# Substitutions in an antibody Fv modelled against TfoX

The target is competence protein TfoX from Bacteroidota, possibly a single domain of it.

Target sequence (residues cited without a prefix): MNQLDESGFIALTRMPNIGITLAEHLHEAGIKNPEEFRSIGSEKAFLRIQALMPDACLSQLYALEGAIQGIRWHSLDHGRKEELRFFYNQLNPSSL

Starting Fv (heavy chain H: and light chain L:, each numbered sequentially): VH: EVQLVESGGGLVQPGGSLRLSCAASGFTYRRYRDTWVRQAPGKGLEWIGYIFSSGGRTYYASWAKSRSTISRDTSKNTVYLQMGSLRAEDMAVYYCAREVAPGSNDTFAWGQGTTVTVSS VL: AIRMTQSPSSFSASTGDRVTITCQASESFYSLLSWYQQKPGKAPKLLIYYDDNLASGVPSRFSGSGSGTDFTLTISSLQPEDFATYYCAQDIFYRQPQIVFGGGTKVEIK

Folding the sequences together gives this model.
Amino acid sequence: MNQLDESGFIALTRMPNIGITLAEHLHEAGIKNPEEFRSIGSEKAFLRIQALMPDACLSQLYALEGAIQGIRWHSLDHGRKEELRFFYNQLNPSSL
Amino acid sequence: EVQLVESGGGLVQPGGSLRLSCAASGFTYRRYRDTWVRQAPGKGLEWIGYIFSSGGRTYYASWAKSRSTISRDTSKNTVYLQMGSLRAEDMAVYYCAREVAPGSNDTFAWGQGTTVTVSS
Amino acid sequence: AIRMTQSPSSFSASTGDRVTITCQASESFYSLLSWYQQKPGKAPKLLIYYDDNLASGVPSRFSGSGSGTDFTLTISSLQPEDFATYYCAQDIFYRQPQIVFGGGTKVEIK
């Protein structure tokens, strides 16, 4: 990991809701810093993560969105949570 | 450098089975998805199924589901395709591919393929 | 069944030409689209991943674009090594996870 990737990774871990594990998932998904992450958005970022990690869960999607908004994910607006839940339920047929 | 090497192809009889191997080397990341794809002579690419490194979950094309098994031996870094009830239309070059994290220095990798011929 | 319609199926072009290849999905999906190049007797090679990201080591004359159901691969100035067959592949996570390839586009020397 080069110095630019290292500083981008560290910057990701300083966002709300983003610990080392979720920052690793973002990096593995080709999202190397907060600027790229905000540009891609929570839903597309989650989709990329799920491409390598089929067990990615709804709370991680909420964490991603909260990070972009600069808030704890528990503070997400109810309407936004419902949109994200609908998106998540369309993706996750693993109960089949 | 990353490498995938398929093996196990050859001549099989109709109604028989195949067991193909895909040996991986040079990969440094533990999260990846291994995919089997085939290509009949003069035809396009056809997805068979894939297996995730995380949890070993597998998914198959609807046509392959009833007669195919994809499995992994992590100690040998090898993924397998077993397919039964072979027919003439199963004659193809079989490829494995590994999708690794594109945000790393690694890339998607494809093997060179192994040929399965189904005789009458 | 989910289908990817790739067009054209083949065409002739000259070195220096701008080449455009399209893939159309039968439905709009939560999916990630890739483009591959394949030369005779060789394995496919990744060109574009996640709709519009250039793969490592791929020349900048290749680009991907599109959203929803319509996706395009563009080669801005065709080179001699670009005569090959091109495939799109949609990595679908909706309902039943699967990968669906387009039928391929053969780019031939005029």

All structures and binding effects here are computed rather than measured, so they may be mistaken.

## The CDR3 loops

The first mutant combines H:S104->L in CDR-H3 with L:D91->L and L:Y94->L in CDR-L3. H:S104 has no stable target contact, L:D91 grazes A51, and L:Y94 rests against Q90. The mutant scores above the starting design and becomes the template, the design on which further substitutions are made. H:L104 makes no lasting contact, L:L91 skims A51, and L:L94 only brushes Q90 and L91. Nearby, H:R33 gains a hydrogen bond to the A51 backbone, while H:R31 loses its packing against E28. Removing a charge beside the nonpolar A51 may help, but no substitution can be credited individually.

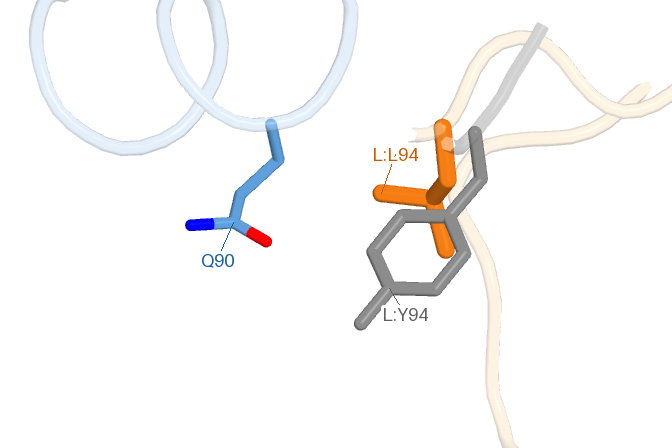
L:Y94->L beside target Q90, with the old side chain in gray, the new one in orange and target residues in blue. These views use one predicted model apiece and draw its polar contacts as dashes; some don't hold up in repeat predictions, and the text doesn't count them.

L:P97->M replaces a CDR-L3 proline that has no persistent target contact in the template. The predicted effect is positive, and the methionine is carried forward. It reaches P54 in a target loop, and L:L91 settles against A51. A longer, flexible side chain probably spans a gap that proline cannot, although the P54 contact comes and goes in later models.

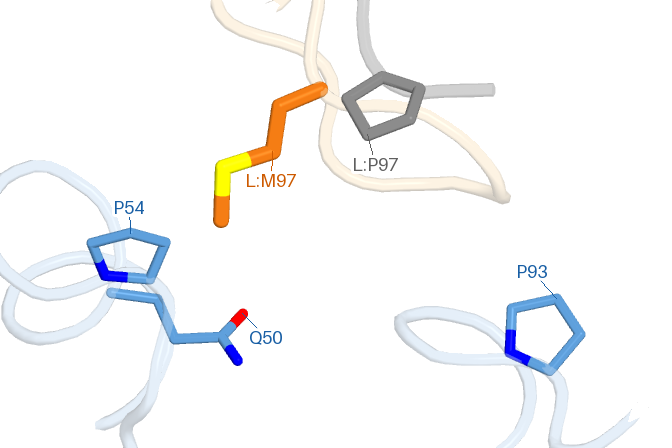
L:P97->M with target Q50, P54 and P93.

## CDR-L1 near E43 and F87

In L:F29->R, the outgoing phenylalanine makes no steady contact with the target. This mutant scores above the template and takes its place. The arginine forms a salt bridge with E43 and lies against F87, residues from two helical stretches of the target. In CDR-H1, H:Y29 now packs against and hydrogen-bonds to E28, and H:R30 pairs with E24, while the light chain loses the L:D51 salt bridge to K44. Arginine plausibly suits this site because it offers both a charged tip for the glutamate and a hydrocarbon stem for the aromatic ring.

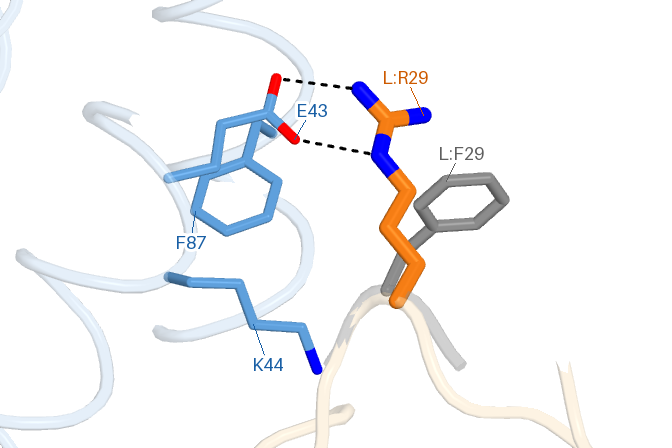
L:F29->R with target E43, K44 and F87.

L:R29->V exchanges that arginine, with its contacts to E43 and F87, for a short branched residue. The predicted effect is negative, so the template keeps arginine. Valine engages neither partner, and both the packing of H:L104 on E28 and a hydrogen bond from the L:S28 backbone to K44 disappear. The L:D51 salt bridge returns without making up the loss. Valine seems to lack the reach and charge that serve this position.

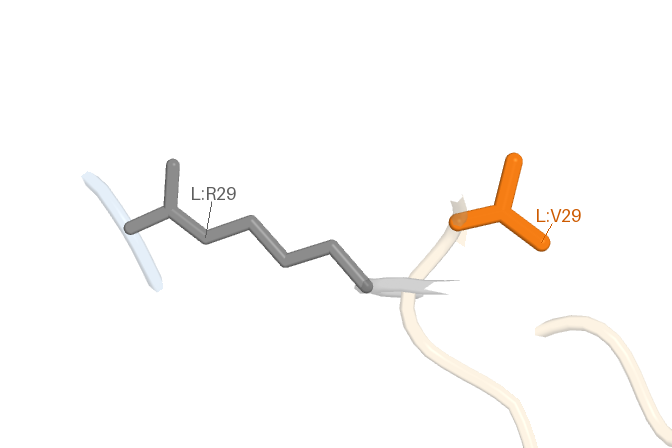
L:R29->V, with the old binder laid onto the new pose and no target residue close enough to be drawn.

## Around Q50 and A51

H:R33->K alters the CDR-H1 residue that hydrogen-bonds to the A51 backbone. The mutant scores level with the template and is not adopted. Lysine makes the same bond, though H:R31 and H:L104 no longer pack against E28. Either basic side chain appears able to supply the donor that this backbone carbonyl accepts.

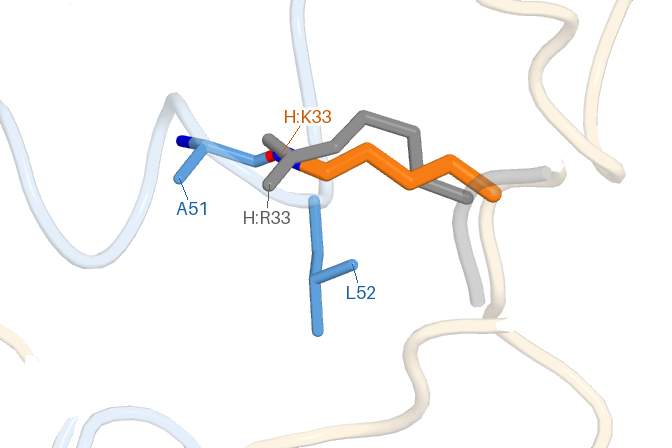
H:R33->K with target A51 and L52.

L:M97->R replaces a methionine that, in the current template, only grazes Q50. The predicted effect is neutral, and methionine stays. Arginine hydrogen-bonds to Q50 and the backbone of target L91, but the H:R30 salt bridge to E24 and the packing of L:L94 on Q90 are among the contacts lost. Gains and losses may cancel, and length could matter more here than polarity.

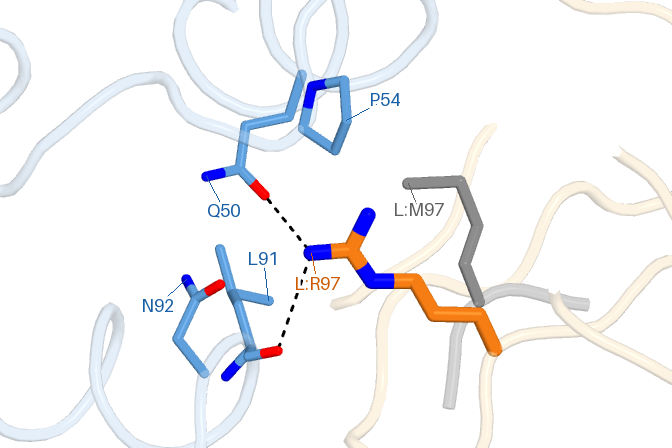
L:M97->R with target Q50, P54, L91 and N92.

## The light chain along the E43 to A51 helix

L:R29->K puts a different basic residue in place of the arginine that contacts E43 and F87. It scores about the same as the template, which is retained. Lysine keeps the F87 packing without forming the salt bridge, and L:M97 packs against Q50 and P54. Taken with the phenylalanine and valine results, this suggests that a long, positive side chain reaching F87 matters more than a direct pairing with E43.

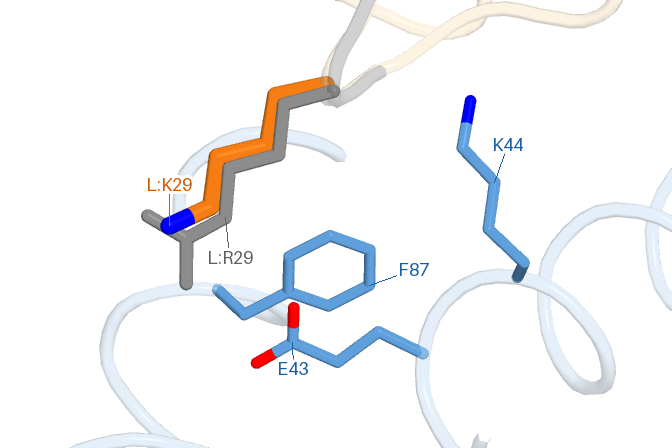
L:R29->K with target E43, K44 and F87.

The next mutant carries L:L32->F, L:N53->Y and L:F93->M, one in each light-chain CDR. L:L32 lies against L47 and R48, L:N53 brushes R48, and L:F93 covers L47, Q50 and A51. The combined predicted effect is neutral, and none is kept. L:F32 extends its packing to K44, L:Y53 packs against and hydrogen-bonds to R48, and L:M93 preserves the phenylalanine's contacts, while L:L91 leaves A51. This face of the helix seems to accept several large hydrophobic side chains, although opposing effects could be hidden in the combination.

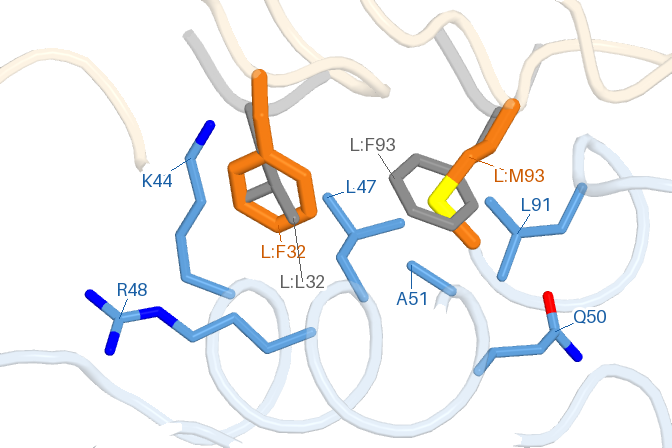
L:F93->M and L:L32->F with target K44, L47, R48, Q50, A51 and L91.

## Contacts with F87, Q90 and L91

H:Y29->S, L:R29->V and L:Y30->F are made together. H:Y29 packs against and hydrogen-bonds to E28, L:R29 engages E43 and F87, and L:Y30 rests on F87, Q90 and L91. The mutant scores below the template and is set aside. Neither the serine nor the valine holds a target contact, and backbone hydrogen bonds from H:G103 to K32 and from L:S28 to K44 are lost. L:F30 keeps the tyrosine's packing and adds L47. Since L:R29->V is unfavorable alone, it may explain the decline, leaving the other two effects unresolved.

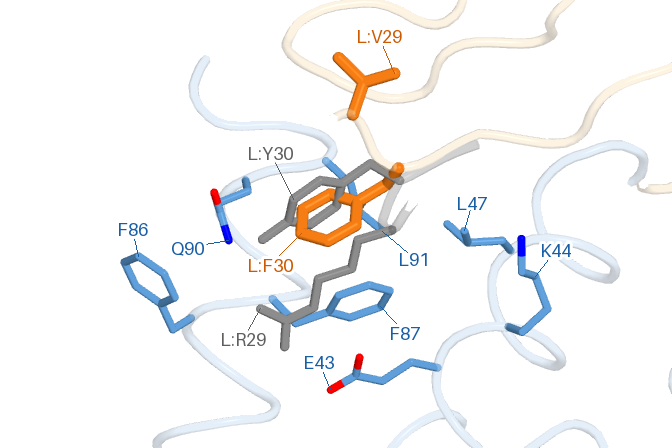
L:Y30->F and L:R29->V with target E43, K44, L47, F86, F87, Q90 and L91.

L:R95->N changes a CDR-L3 residue whose main chain hydrogen-bonds to the main chain of Q90. The predicted effect is negligible, and the template is unchanged. Asparagine preserves the bond, as is reasonable for an interaction that involves neither side chain.

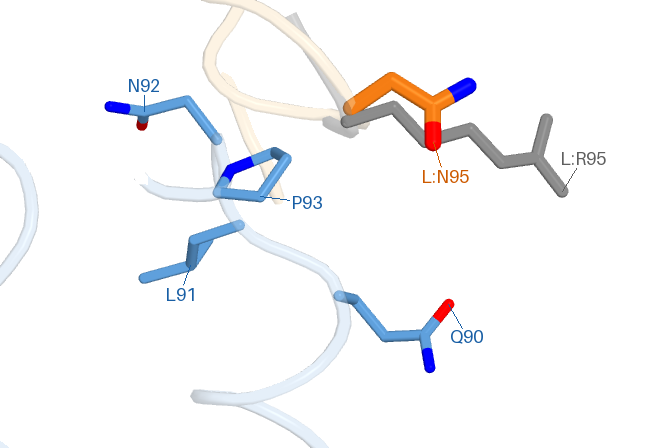
L:R95->N with target Q90, L91, N92 and P93.

## Light-chain positions near A29, G30 and L47

L:Y49->R replaces a framework tyrosine that lightly touches A29 and G30, where a target helix gives way to a loop. The mutant scores on a par with the template and is not taken forward. Arginine finds no stable partner, and packing shifts elsewhere, with H:P102 meeting L52 and L:L91 leaving A51. The tyrosine's glancing contact probably contributes little.

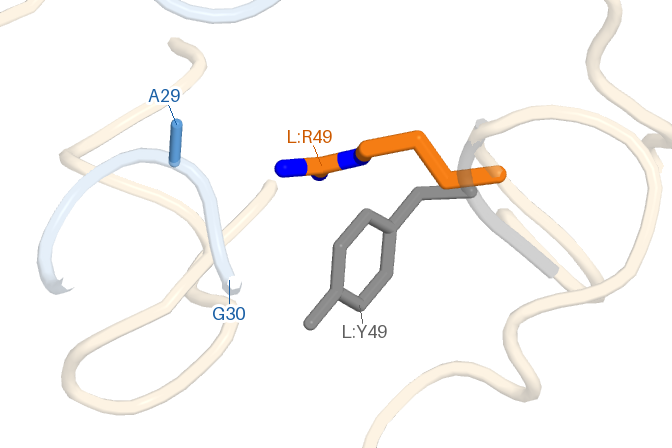
L:Y49->R with target A29 and G30.

L:L32->P changes the CDR-L1 leucine seated against L47 and R48. The predicted effect is strongly negative, and leucine is retained. Proline barely reaches L47 and loses R48. The disturbance extends to the heavy chain, where H:Y29 releases E28 and H:R30 switches from E24 to E28. Proline likely removes hydrophobic cover from the helix, and its constrained backbone may also distort the loop.

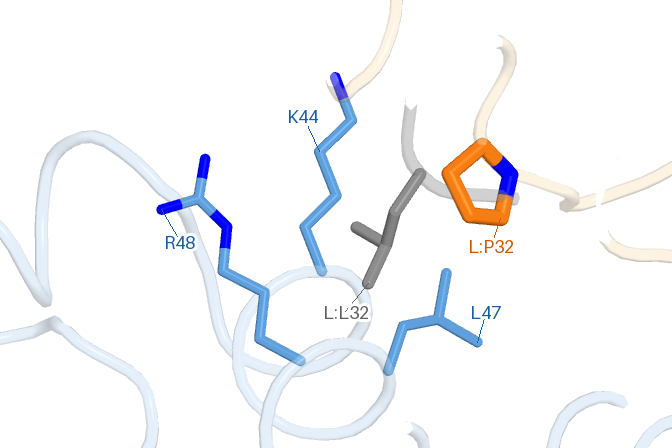
L:L32->P with target K44, L47 and R48.

L:Y49->L returns to the framework tyrosine at the edge of A29 and G30. This mutant scores much like the template, so tyrosine stays. Leucine makes no lasting target contact. With aromatic, basic and aliphatic residues all faring alike, the position appears peripheral to the interface.

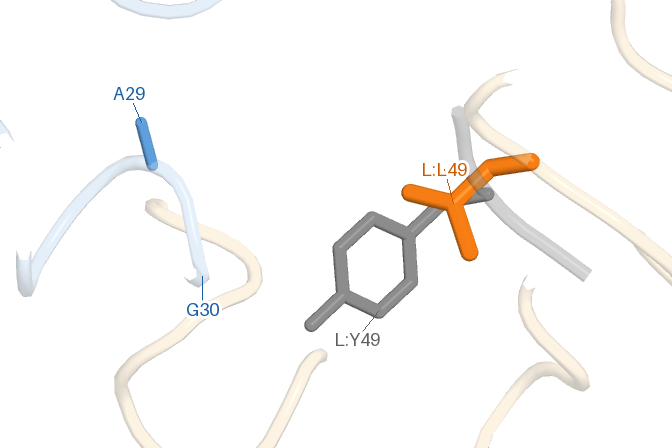
L:Y49->L with target A29 and G30.

## CDR-L3 and neighboring loops at L47 to A51

H:R30->K, L:Y50->I and L:F93->Y form the next mutant. H:R30 makes a salt bridge with E24, L:Y50 in CDR-L2 lies against R48, and L:F93 packs on L47, Q50 and A51. It scores far below the template and is discarded. H:K30 loses E24, whereas L:I50 still meets R48. L:Y93 keeps the ring's packing, adds target L91, and hydrogen-bonds to the backbones of L47 and A51. However, H:Y29 and H:G103 lose their hold on E28, and L:R29 comes close to the like-charged R80. Accommodating the new hydroxyl might shift the pose, but the other substitutions could equally be responsible.

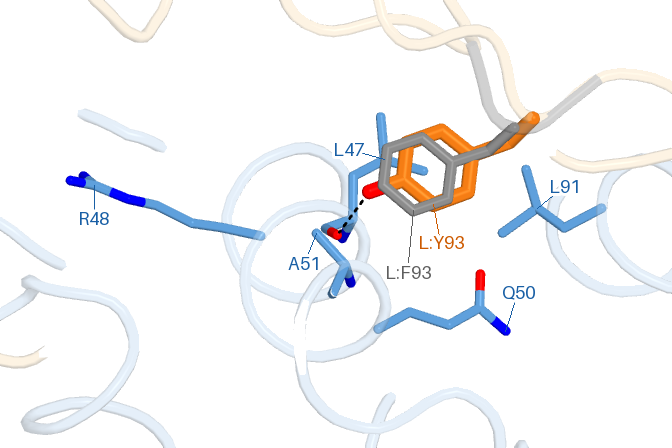
L:F93->Y with target L47, R48, Q50, A51 and L91.

L:L91->Y enlarges the CDR-L3 residue that packs against A51. The predicted effect is neutral, and the template keeps leucine. Tyrosine has no stable target contact, while L:M97 packs against Q50 and P54. The leucine's contact with A51 therefore seems dispensable, or else is compensated nearby.

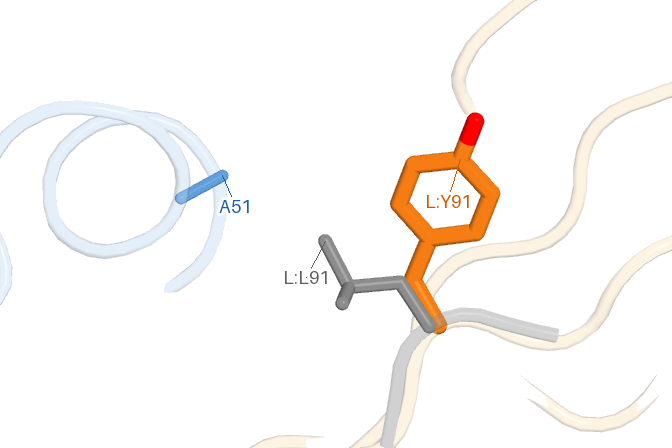
L:L91->Y with target A51.

Another mutant joins H:L104->V, L:L32->D and L:F93->Y. H:L104 rests on E28, L:L32 on L47 and R48, and L:F93 on L47, Q50 and A51. The predicted effect is strongly negative, and all three are dropped. H:V104 only skims H27 and E28. L:D32 forms salt bridges with K44 and R48 but gives up the leucine's packing, and L:Y93 loses Q50. L:R29 also leaves F87. As with proline, uncovering L47 may be costly, and the new charge pairs do not rescue the mutant. Yet L:F93->Y also occurs in another strongly unfavorable combination and is never tested alone, so the cause remains uncertain.

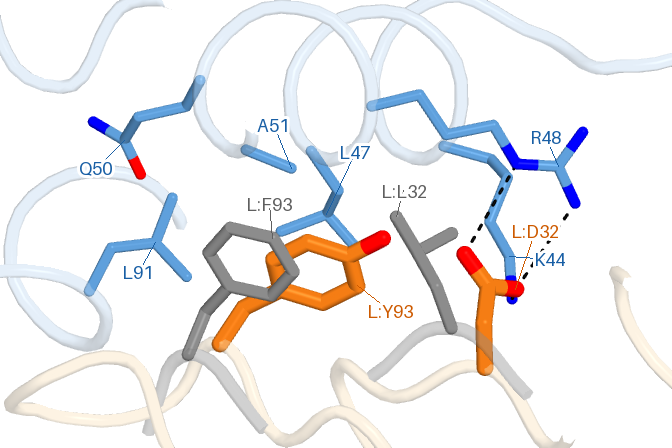
L:F93->Y and L:L32->D with target K44, L47, R48, Q50, A51 and L91.

## The heavy chain at E28, M53 and P54

H:R31->Y and H:Y59->W are combined with L:R29->K. H:R31 packs against E28 and M53 and forms a salt bridge with E28, H:Y59 in CDR-H2 grazes P54, and L:R29 contacts E43 and F87. The mutant scores about level with the template and is not adopted. H:Y31 keeps only M53, H:W59 has no steady contact, and L:K29 again keeps only F87. H:Y29 and H:R30 also release E28 and E24, while H:E99 gains packing on L52 and L:Y49 on G30. The contacts do not clearly explain why so many losses are tolerated.

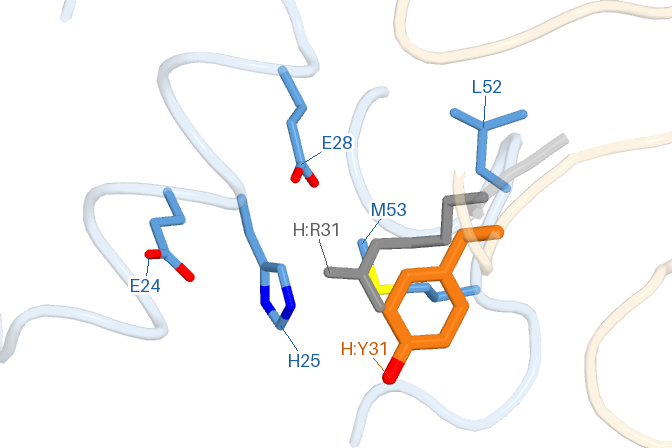
H:R31->Y with target E24, H25, E28, L52 and M53.

## The resulting design and the target's preferences

The best design overall carries H:S104->L, L:F29->R, L:D91->L, L:Y94->L and L:P97->M. It scores far above the starting Fv, and its interface is predicted with confidence.

Final Fv: VH: EVQLVESGGGLVQPGGSLRLSCAASGFTYRRYRDTWVRQAPGKGLEWIGYIFSSGGRTYYASWAKSRSTISRDTSKNTVYLQMGSLRAEDMAVYYCAREVAPGLNDTFAWGQGTTVTVSS VL: AIRMTQSPSSFSASTGDRVTITCQASESRYSLLSWYQQKPGKAPKLLIYYDDNLASGVPSRFSGSGSGTDFTLTISSLQPEDFATYYCAQLIFLRQMQIVFGGGTKVEIK

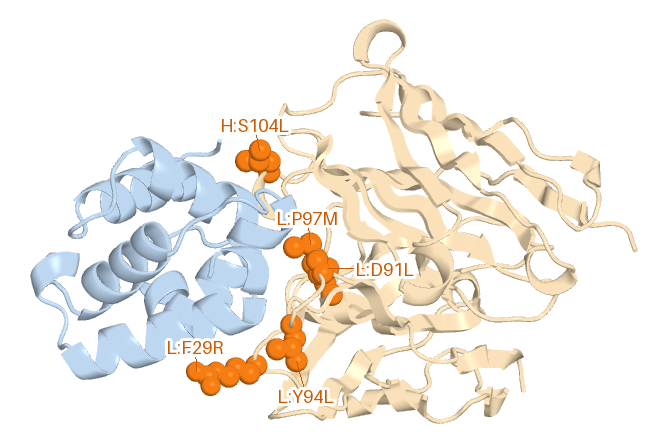
The whole final complex, with the target in pale blue, the binder in pale orange and side chains that differ from the start as orange spheres.

The predictions favor hydrophobic cover over the helix bearing L47, R48 and A51, supplied by L:L32 and L:F93, with L:Y50 against R48. Phenylalanine at L:32 and methionine at L:93 are tolerated in combination. Beside this patch, L:29 does best with arginine or lysine reaching F87 near E43, and an aromatic ring at L:30 covers F87, Q90 and L91. At L:97, methionine or arginine is favored over proline.

In the modelled heavy-chain interface, H:Y29, H:R30, H:R31 and CDR-H3 engage the acidic E24 and E28, although several of these contacts can be lost without a net penalty. A basic residue at H:33 bonds to the A51 backbone, while H:F52 covers L52 and P54 and H:R57 pairs with D55, though these two positions are not varied. L:49 and L:95 tolerate the replacements tried.

The predictions argue against valine or a return to phenylalanine at L:29, and against proline at L:32. With less certainty, they also disfavor aspartate at L:32 and tyrosine at L:93. On this target they favor preserving the nonpolar packing around L47 and F87 over simply adding salt bridges or hydrogen bonds.